The target is the 50S ribosomal protein L7ae from an unclassified Eubacteriales bacterium, a member of a family of RNA-binding proteins. The site is a mostly helical surface mixing charged and aromatic side chains, and the binder is an antibody Fv.

Target sequence: MLENKIYSMLSLCQRAGKLCSGSFTCEKAIKNGKCKVLIIAEDVTGNTKPDFENMCKYYKVPMYTFSSKEKLGKYIGKSERAVVGIMDNNFATKIEGMLKQV

Starting Fv: VH: EVQLVQSGAEVKKPGESLRISCKGSGYTLTGQIIEWVRQMPGKGLEWMGDISPQRSASNYSPSFQGHVTISADKSISTAYLQWSSLKASDTAMYYCARGDGETPISGAYWGQGTLVTVSS VL: DIVMTQTPLSLPVTPGEPASISCKSSQSLYFGLFNSNVLTWYLQKPGQSPQLLIYWASKRASGVPDRFSGSGSGTDFTLKISRVEAEDVGVYYCQNRYKLPHTFGQGTKLEIK

Here is the predicted structure of the unmutated complex.
């Protein structure tokens, strides 16, 4: 399934040291230009989604809604994660291409 | 010292094209966004749109979508505002602005303005 | 689009007296990531470009005198000048910077009586 390929790419991206996760870390990466694509879980609540939408729109960072907090954390070897950011252009191009087909 | 220097005043006729510029100087500002603001004579400020020169990506206010084009050349730290066909109602002062590196969601620095006069 | 509404639109003030300007937004400007309201105040002096006074609703920009203060949260914001001076004349604008488009209020013209 395409979703499993996305998870595999996220796992690879994390092991390569090219993934950031968690709201604080991703916010900094968006502001300083290191975040190339942002992924936000479908099950986030409160202001998290609109805040990241507005921030990504301002800084011109593509943003995608995908998966759940539990699964995003699981496939990168961490606890629940509301957001993950791709910090490498090559990973970002491949993952974004798959996200557009989901 | 951060400066935004805009191109000089323009006097044009309706239907003519125009491109005005906003050149940034100072230390490199990764992720910085350049914004354009219109002020019609005797009126308030209107946000027109913005651009990331680094990403060559822009957003427009709905009021200006399709009427103006915002572009940039990152190699010379310059943003542009362009009309393919000016109207008399485009007569206004046009400002560019950007935030500083510490408070990127603020309008800390403003250009001196470019007066555009469109009359038949 | 977020609508920004300033009151009053004209504000004649006696020198040395306080002044207060209200700005209301049609939506909350609270940015949870910053734990701040992303509302900006500018002064445009006659014949000049706008200049930043207050950012994040309450923080003074560098070089702004401490007689200027901003307050408020959510949708209701206030700019205060504790003692108006002649150099404070001009038009004051609030701006939403939470969500694009970054809309402005209509402006408040402050002038000396």
């Amino acid at each position: 399934m395409l979703e499993n390929k996305i998870y595999s790419m996220l796992s690879l991206c994390q092991r390569a040291g090219k993934l950031c996760s968690g709201s604080f870390t991703c916010e900094k990466a968006i502001k300083n230009g290191k975040c190339k694509v942002l992924i936000i879980a479908e099950d986030v609540t409160g202001n998290t989604k609109p805040d990241f939408e507005n921030m990504c729109k301002y800084y011109k960072v593509p943003m995608y809604t995908f998966s759940s907090k539990e699964k995003l954390g699981k496939y990168i070897g961490k606890s629940e994660r509301a957001v993950v950011g791709i910090m490498d252009n090559n990973f970002a191009t491949k993952i974004e291409g798959m996200l557009k087909q989901v | 010292e951060v400066q935004l220097v805009q191109s000089g005043a323009e006097v044009k006729k309706p239907g003519e094209s125009l491109r005005i510029s906003c050149k940034g100087s100072g230390y490199t500002l990764t992720g910085q966004i350049i914004e354009w603001v219109r002020q019609m004579p005797g009126k308030g400020l209107e946000w027109m749109g913005d651009i990331s020169p680094q990403r060559s990506a822009s957003n427009y206010s709905p009021s200006f979508q399709g009427h103006v084009t915002i572009s940039a050349d990152k190699s010379i730290s310059t943003a542009y505002l362009q009309w393919s066909s000016l109207k008399a109602s485009d007569t206004a002062m046009y400002y560019c602005a950007r935030g500083d590196g510490e408070t990127p969601i603020s309008g800390a620095y403003w250009g001196q303005g470019t007066l555009v006069t469109v009359s038949s | 689009d977020i609508v920004m509404t300033q009151t009053p639109l004209s504000l004649p003030v006696t020198p040395g007296e306080p002044a207060s300007i209200s700005c209301k937004s049609s939506q909350s400007l609270y940015f949870g990531l910053f734990n701040s309201n992303v509302l900006t105040w500018y002064l445009q002096k006659p014949g000049q470009s706008p200049q930043l006074l207050i950012y994040w609703a309450s923080k003074r920009a560098s070089g702004v005198p401490d007689r200027f203060s901003g307050s408020g949260s959510g949708t209701d914001f206030t700019l205060k000048i504790s003692r108006v001076e002649a150099e404070d004349v001009g038009v004051y604008y609030c701006q939403n910077r939470y969500k694009l488009p970054h809309t402005f209020g209509q402006g408040t013209k402050l002038e000396i009586k």

Numbering is sequential along each chain. Binder residues are marked HC (heavy chain) or LC (light chain), and unmarked residues are the target's. At the start, the LC loops lie against Asp51, Asn54 and Met55, both chains meet Tyr58, and HC CDR2 surrounds Lys60, which forms a salt bridge with HC Asp50.

All structures and outcomes here are computational estimates, and none has been measured. Each step edits the best design so far, the incumbent, and is compared with it.

## Step 1: HC T30V + LC Y98D

HC Thr30 only grazes Lys31, Asn32 and Gly33. LC Tyr98 hydrogen-bonds to Asp51 and Asn54 and rests against the latter.

The pair is predicted to be very harmful and is dropped. No reliable pose emerges. Replacing an aromatic ring with a carboxylate near Asp51 could cost packing and add repulsion, though the edits are not tested separately.

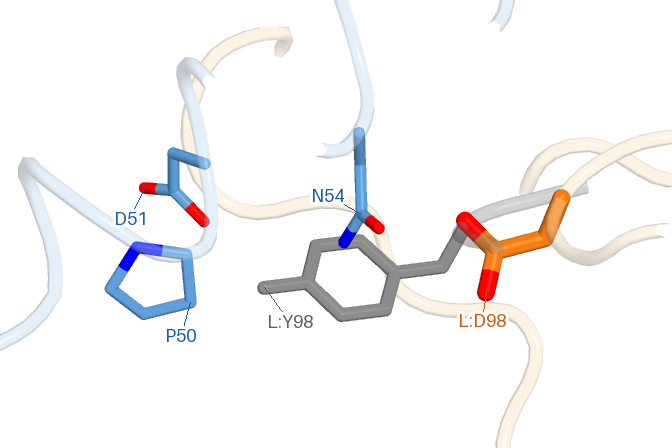
LC Y98D near Pro50, Asp51 and Asn54, with the old side chain gray, the new one orange and target residues blue. Here and below, any dashes link polar atoms that lie close in one sampled model; the description keeps to bonds found in a majority of the models.

## Step 2: HC E102P + LC G32S

HC Glu102 has no consistent partner, and LC Gly32 hydrogen-bonds to Asp51 through its backbone.

This variant ranks higher and becomes the incumbent. HC Pro102 packs against Met55, while LC Ser32 keeps the backbone bond, adds a side-chain bond to Asp51 and touches Asn47. Elsewhere, HC Ile33 gains contact with Tyr59, HC Glu35 with Tyr58, and LC Phe34 with Phe24. A hydroxyl suits a carboxylate and proline may steady the loop, so either edit could be responsible.

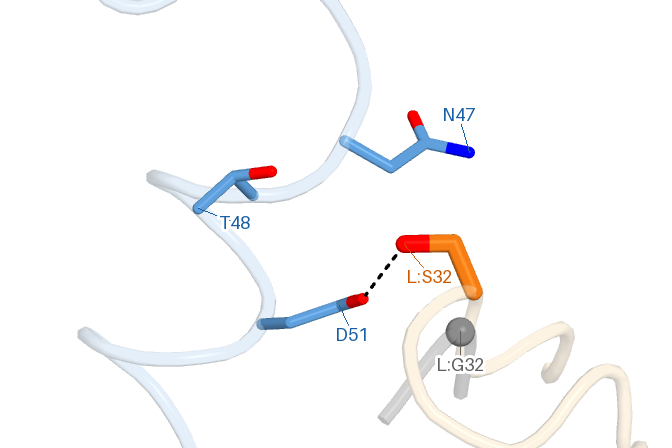
LC G32S with Asn47, Thr48 and Asp51.

## Step 3: HC Q54L

HC Gln54 sits at the rim, brushing Gly33 and Lys36.

The edit is predicted to strengthen binding and is carried forward. Leucine merely brushes Gly33, so the contacts do not explain the gain.

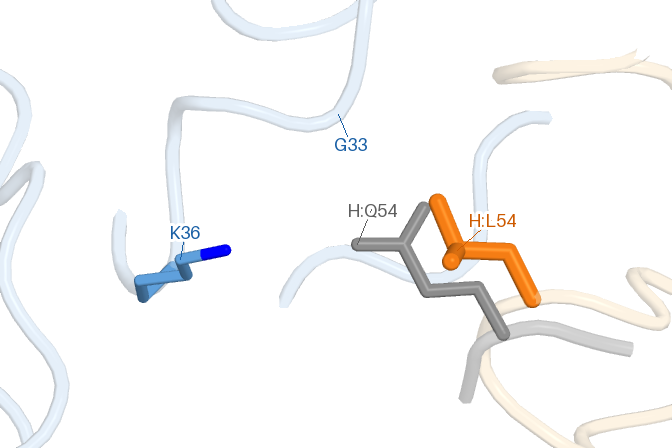
HC Q54L beside Gly33 and Lys36.

## Step 4: HC D100I + HC P102T

In CDR3, HC Asp100 lightly touches Tyr58 and HC Pro102 lies against Met55.

The result ranks lower, and the incumbent stays. The isoleucine finds no stable partner and the threonine only skims Lys31. HC Arg55 picks up Val61, but HC Gly99 loses its backbone bond to Tyr58 and HC Thr103 leaves Glu27. Losses on both sides of the edits suggest that the loop has shifted.

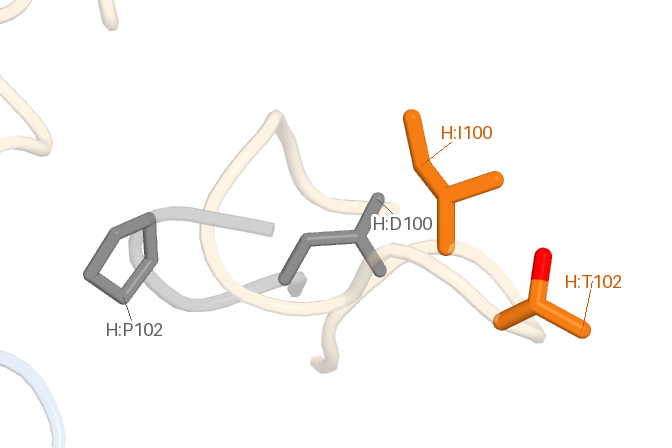
HC D100I + HC P102T, with the old binder laid onto the new pose and no target residue near enough to draw.

## Step 5: LC Y30F + LC Y98V

LC Tyr30 has only glancing contact with Asn47 and Asp51. LC Tyr98 bonds to Asp51, and meets Asn54 through both packing and a backbone hydrogen bond.

Together the edits are predicted to weaken binding sharply, and they are discarded. The complex cannot be modelled with confidence. Valine has neither tyrosine's reach nor its hydroxyl, making it the likelier cause, although this step alone cannot establish that.

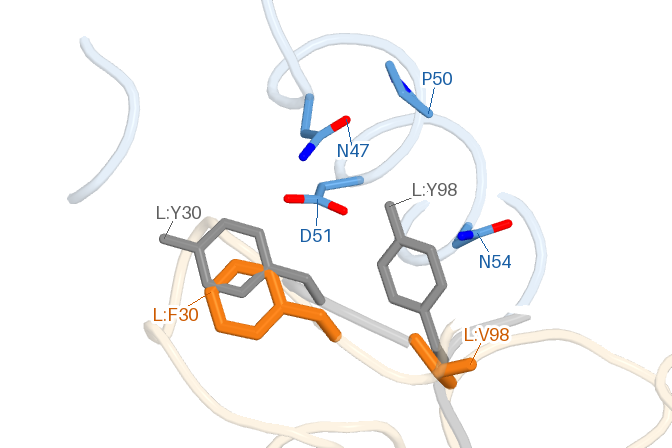
LC Y30F + LC Y98V with Asn47, Pro50, Asp51 and Asn54.

## Step 6: HC G31N + LC Y30F

HC Gly31 lies just within reach of Lys31 and Tyr59, and LC Tyr30 again grazes Asn47 and Asp51.

This combination is predicted to be helpful, and both edits join the incumbent. HC Asn31 hydrogen-bonds to the backbone of Ile30 and Tyr59 and packs against Gly33, although HC Thr103 loses its packing on Glu27. LC Phe30 stays peripheral. An amide is well suited to exposed backbone, so the asparagine is a plausible, unisolated source of the gain. That LC Y30F is tolerated here also points to LC Y98V as the problem in step 5.

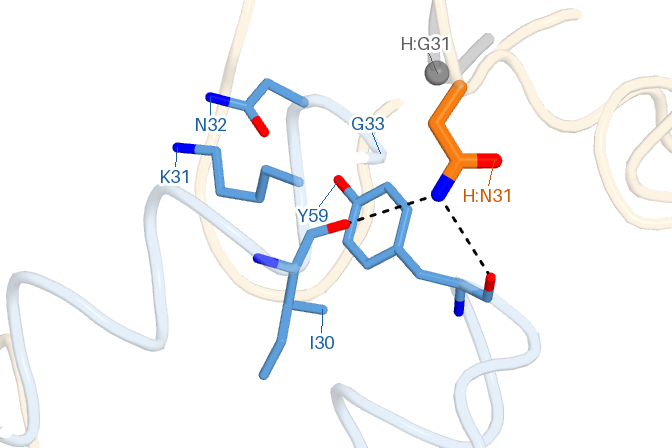
HC G31N with Ile30, Lys31, Asn32, Gly33 and Tyr59.

## Step 7: HC R55F

HC Arg55 hydrogen-bonds to the backbone of Cys35 and Tyr59 while lying along Lys60.

The variant ranks far lower, gives no trustworthy pose and is set aside. Arginine can donate hydrogen bonds to backbone carbonyls and a phenyl ring cannot, which probably explains the loss.

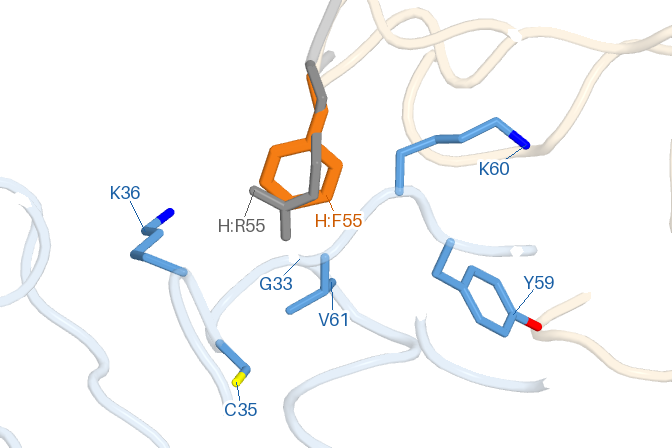
HC R55F, laid onto the earlier design's pose, with Gly33, Cys35, Lys36, Tyr59, Lys60 and Val61.

## Step 8: LC F31S

LC Phe31 packs against Asp51 and Met55.

Serine is predicted to be harmful, so phenylalanine stays. The small side chain hardly reaches Asp51 and no longer meets Met55. LC Leu33 trades Phe24 for Phe52, LC Phe34 also loses Phe24, and LC Tyr98 stops packing on Asn54. The ring seems both to cover the helix and to position its neighbours.

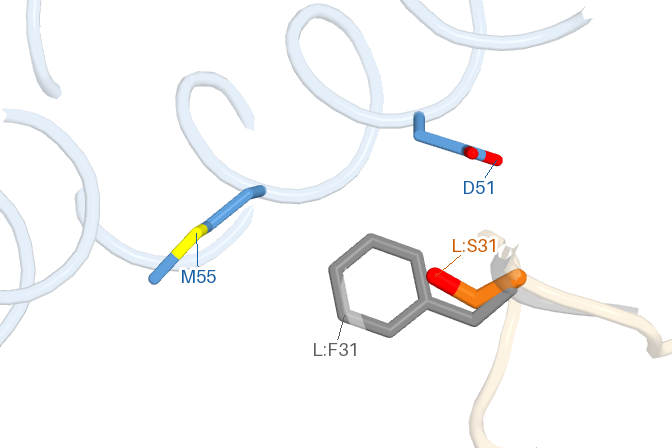
LC F31S with Asp51 and Met55.

## Step 9: HC I33L + HC G99V

HC Ile33 sits against Tyr58 and Tyr59, and the backbone of HC Gly99 bonds to Tyr58.

The pair ranks lower and is not kept. Both new residues preserve those contacts, but HC Asn31 loses its bond to the Ile30 backbone and gains packing on Asn32. Altered shape or added bulk may be nudging HC CDR1, though the contacts explain this result only weakly.

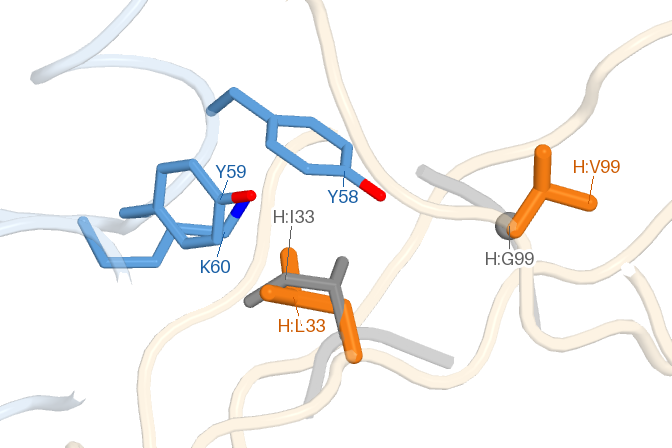
HC I33L + HC G99V with Tyr58, Tyr59 and Lys60.

## Step 10: HC S52T + LC L33I

HC Ser52 touches Lys60. LC Leu33 packs against Ser23, Phe24 and Glu27, and its backbone bonds to Asp51.

These edits are predicted to weaken binding greatly, and the incumbent stands. No dependable pose remains. Both swaps look conservative, but each adds a branch close to the backbone, which could crowd a snug site or distort a loop. Which matters more is unknown.

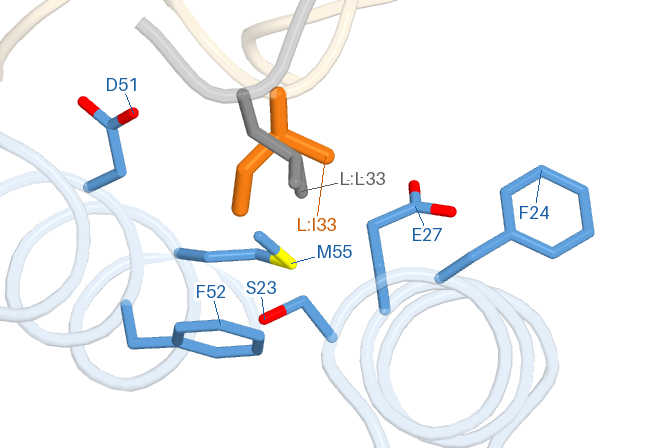
LC L33I with Ser23, Phe24, Glu27, Asp51, Phe52 and Met55.

## Step 11: HC I33R + LC R97F

HC Ile33 packs on Tyr58 and Tyr59, while LC Arg97 hydrogen-bonds to Tyr58.

The variant ranks much lower and is dropped, with its pose unresolved. One edit puts a long, charged side chain in a nonpolar contact, and the other removes a hydrogen-bonding group. Either could disrupt the pocket around Tyr58.

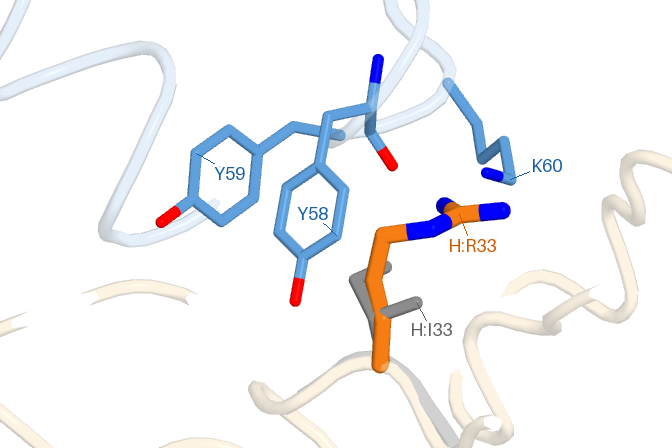
HC I33R, laid onto the earlier design's pose, with Tyr58, Tyr59 and Lys60.

## Step 12: LC Y98Q

LC Tyr98, which engages Asp51 and Asn54, is now changed alone.

Glutamine is predicted to be very harmful and is rejected. It only brushes Asn54, while LC Phe34 loses Phe24 and LC Arg97 loses its bond to Tyr58. Polarity alone is evidently insufficient. As in steps 1 and 5, the likely loss is a rigid ring that packs on Asn54 while holding a hydroxyl out to Asp51.

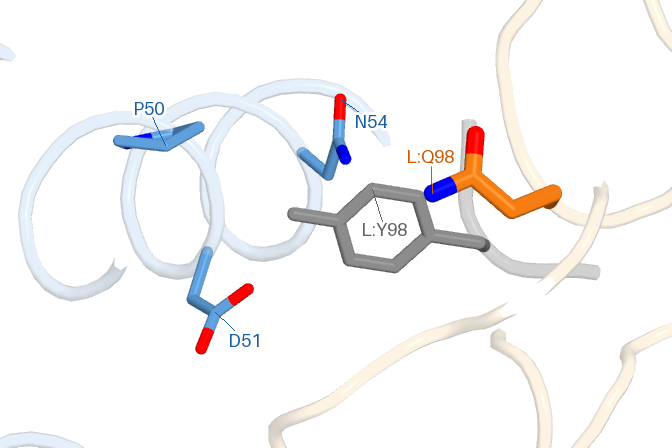
LC Y98Q with Pro50, Asp51 and Asn54.

## Step 13: HC G101D

HC Gly101 makes faint contact with Tyr58 and Tyr59.

The edit ranks lower, so glycine remains. Aspartate finds no lasting partner. Farther away, LC Leu33 gains Phe52 and LC Phe34 loses Phe24. The loop may need glycine's flexibility or small size here.

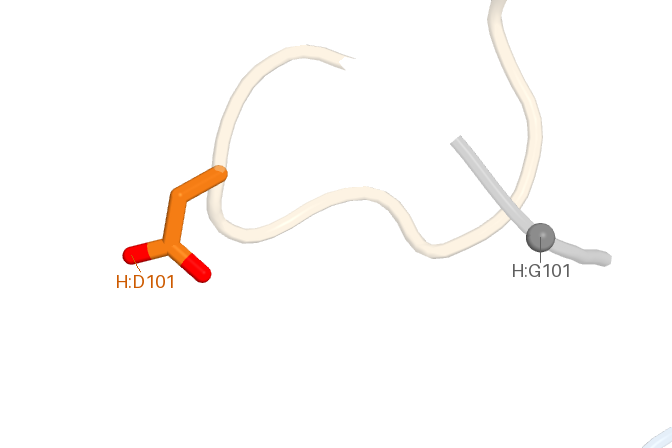
HC G101D, with the old binder laid onto the new pose and no target residue near enough to draw.

## Step 14: HC A57K + LC L100I

HC Ala57 touches Lys60, and LC Leu100 lies against Lys57 and Tyr58.

The pair is predicted to be harmless but brings no clear gain, so the incumbent is retained. Both replacements keep the same partners. These positions probably have room to spare, and lysine may point its charge toward solvent.

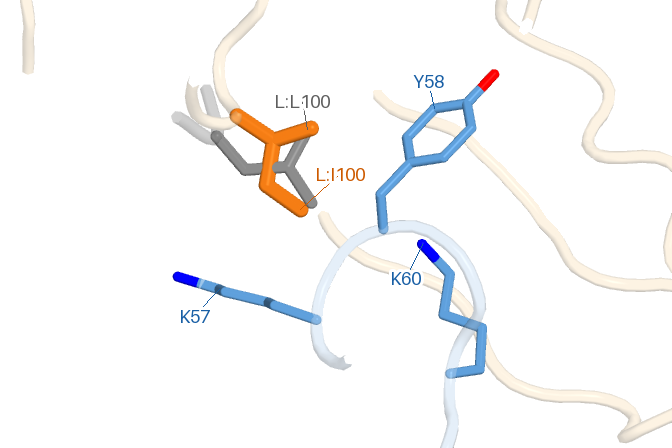
LC L100I with Lys57, Tyr58 and Lys60.

## Step 15: HC I33W

This edit replaces only HC Ile33, the residue against Tyr58 and Tyr59.

Predicted binding weakens severely, no credible pose is found, and isoleucine stays. Tryptophan is probably too large. Since the leucine and arginine variants also rank lower, albeit with accompanying edits, this space seems to suit isoleucine's particular shape.

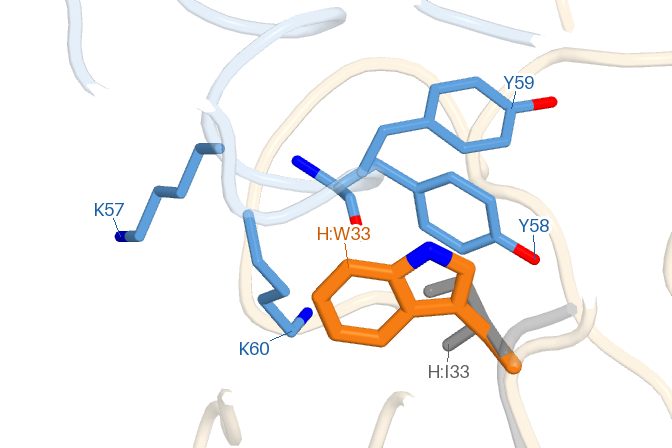
HC I33W, laid onto the earlier design's pose, with Lys57, Tyr58, Tyr59 and Lys60.

## The resulting design

The best design comes from step 6 and carries HC G31N + Q54L + E102P and LC Y30F + G32S. It ranks far higher than the start, with a confidently modelled interface.

Final Fv: VH: EVQLVQSGAEVKKPGESLRISCKGSGYTLTNQIIEWVRQMPGKGLEWMGDISPLRSASNYSPSFQGHVTISADKSISTAYLQWSSLKASDTAMYYCARGDGPTPISGAYWGQGTLVTVSS VL: DIVMTQTPLSLPVTPGEPASISCKSSQSLFFSLFNSNVLTWYLQKPGQSPQLLIYWASKRASGVPDRFSGSGSGTDFTLKISRVEAEDVGVYYCQNRYKLPHTFGQGTKLEIK

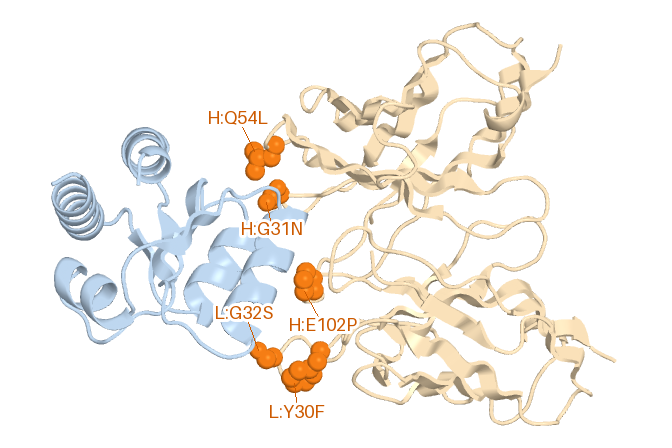
The whole final complex, with the target pale blue, the binder pale orange and side chains that differ from the start as orange spheres.

## What this target wants

Around Asp51, Asn54 and Met55, the predictions favor aromatic cover with well-placed hydrogen bonds. LC Tyr98 and LC Phe31 have the clearest support from single edits. LC Ser32 offers Asp51 a hydroxyl, while LC Leu33 and LC Phe34 extend the packing to Phe24 and Glu27.

At Tyr58 and Tyr59, they favor the compact, nonpolar HC Ile33, with HC Glu35, LC Arg97 and the HC Gly99 backbone bonding to Tyr58. The exposed backbone at Ile30, Cys35 and Tyr59 suits donors such as HC Asn31 and HC Arg55, and Lys60 pairs with the acidic HC Asp50. HC Leu54 is also favored, for reasons the contacts leave unclear.

The predictions argue against removing the rings at LC 31 and 98, replacing HC Arg55 with a nonpolar ring, enlarging HC Ile33 or putting aspartate at HC 101. Paired edits also suggest caution with the rest of HC CDR3, and with branching near the backbone at HC 52 and LC 33. HC 57 and LC 100 appear more forgiving.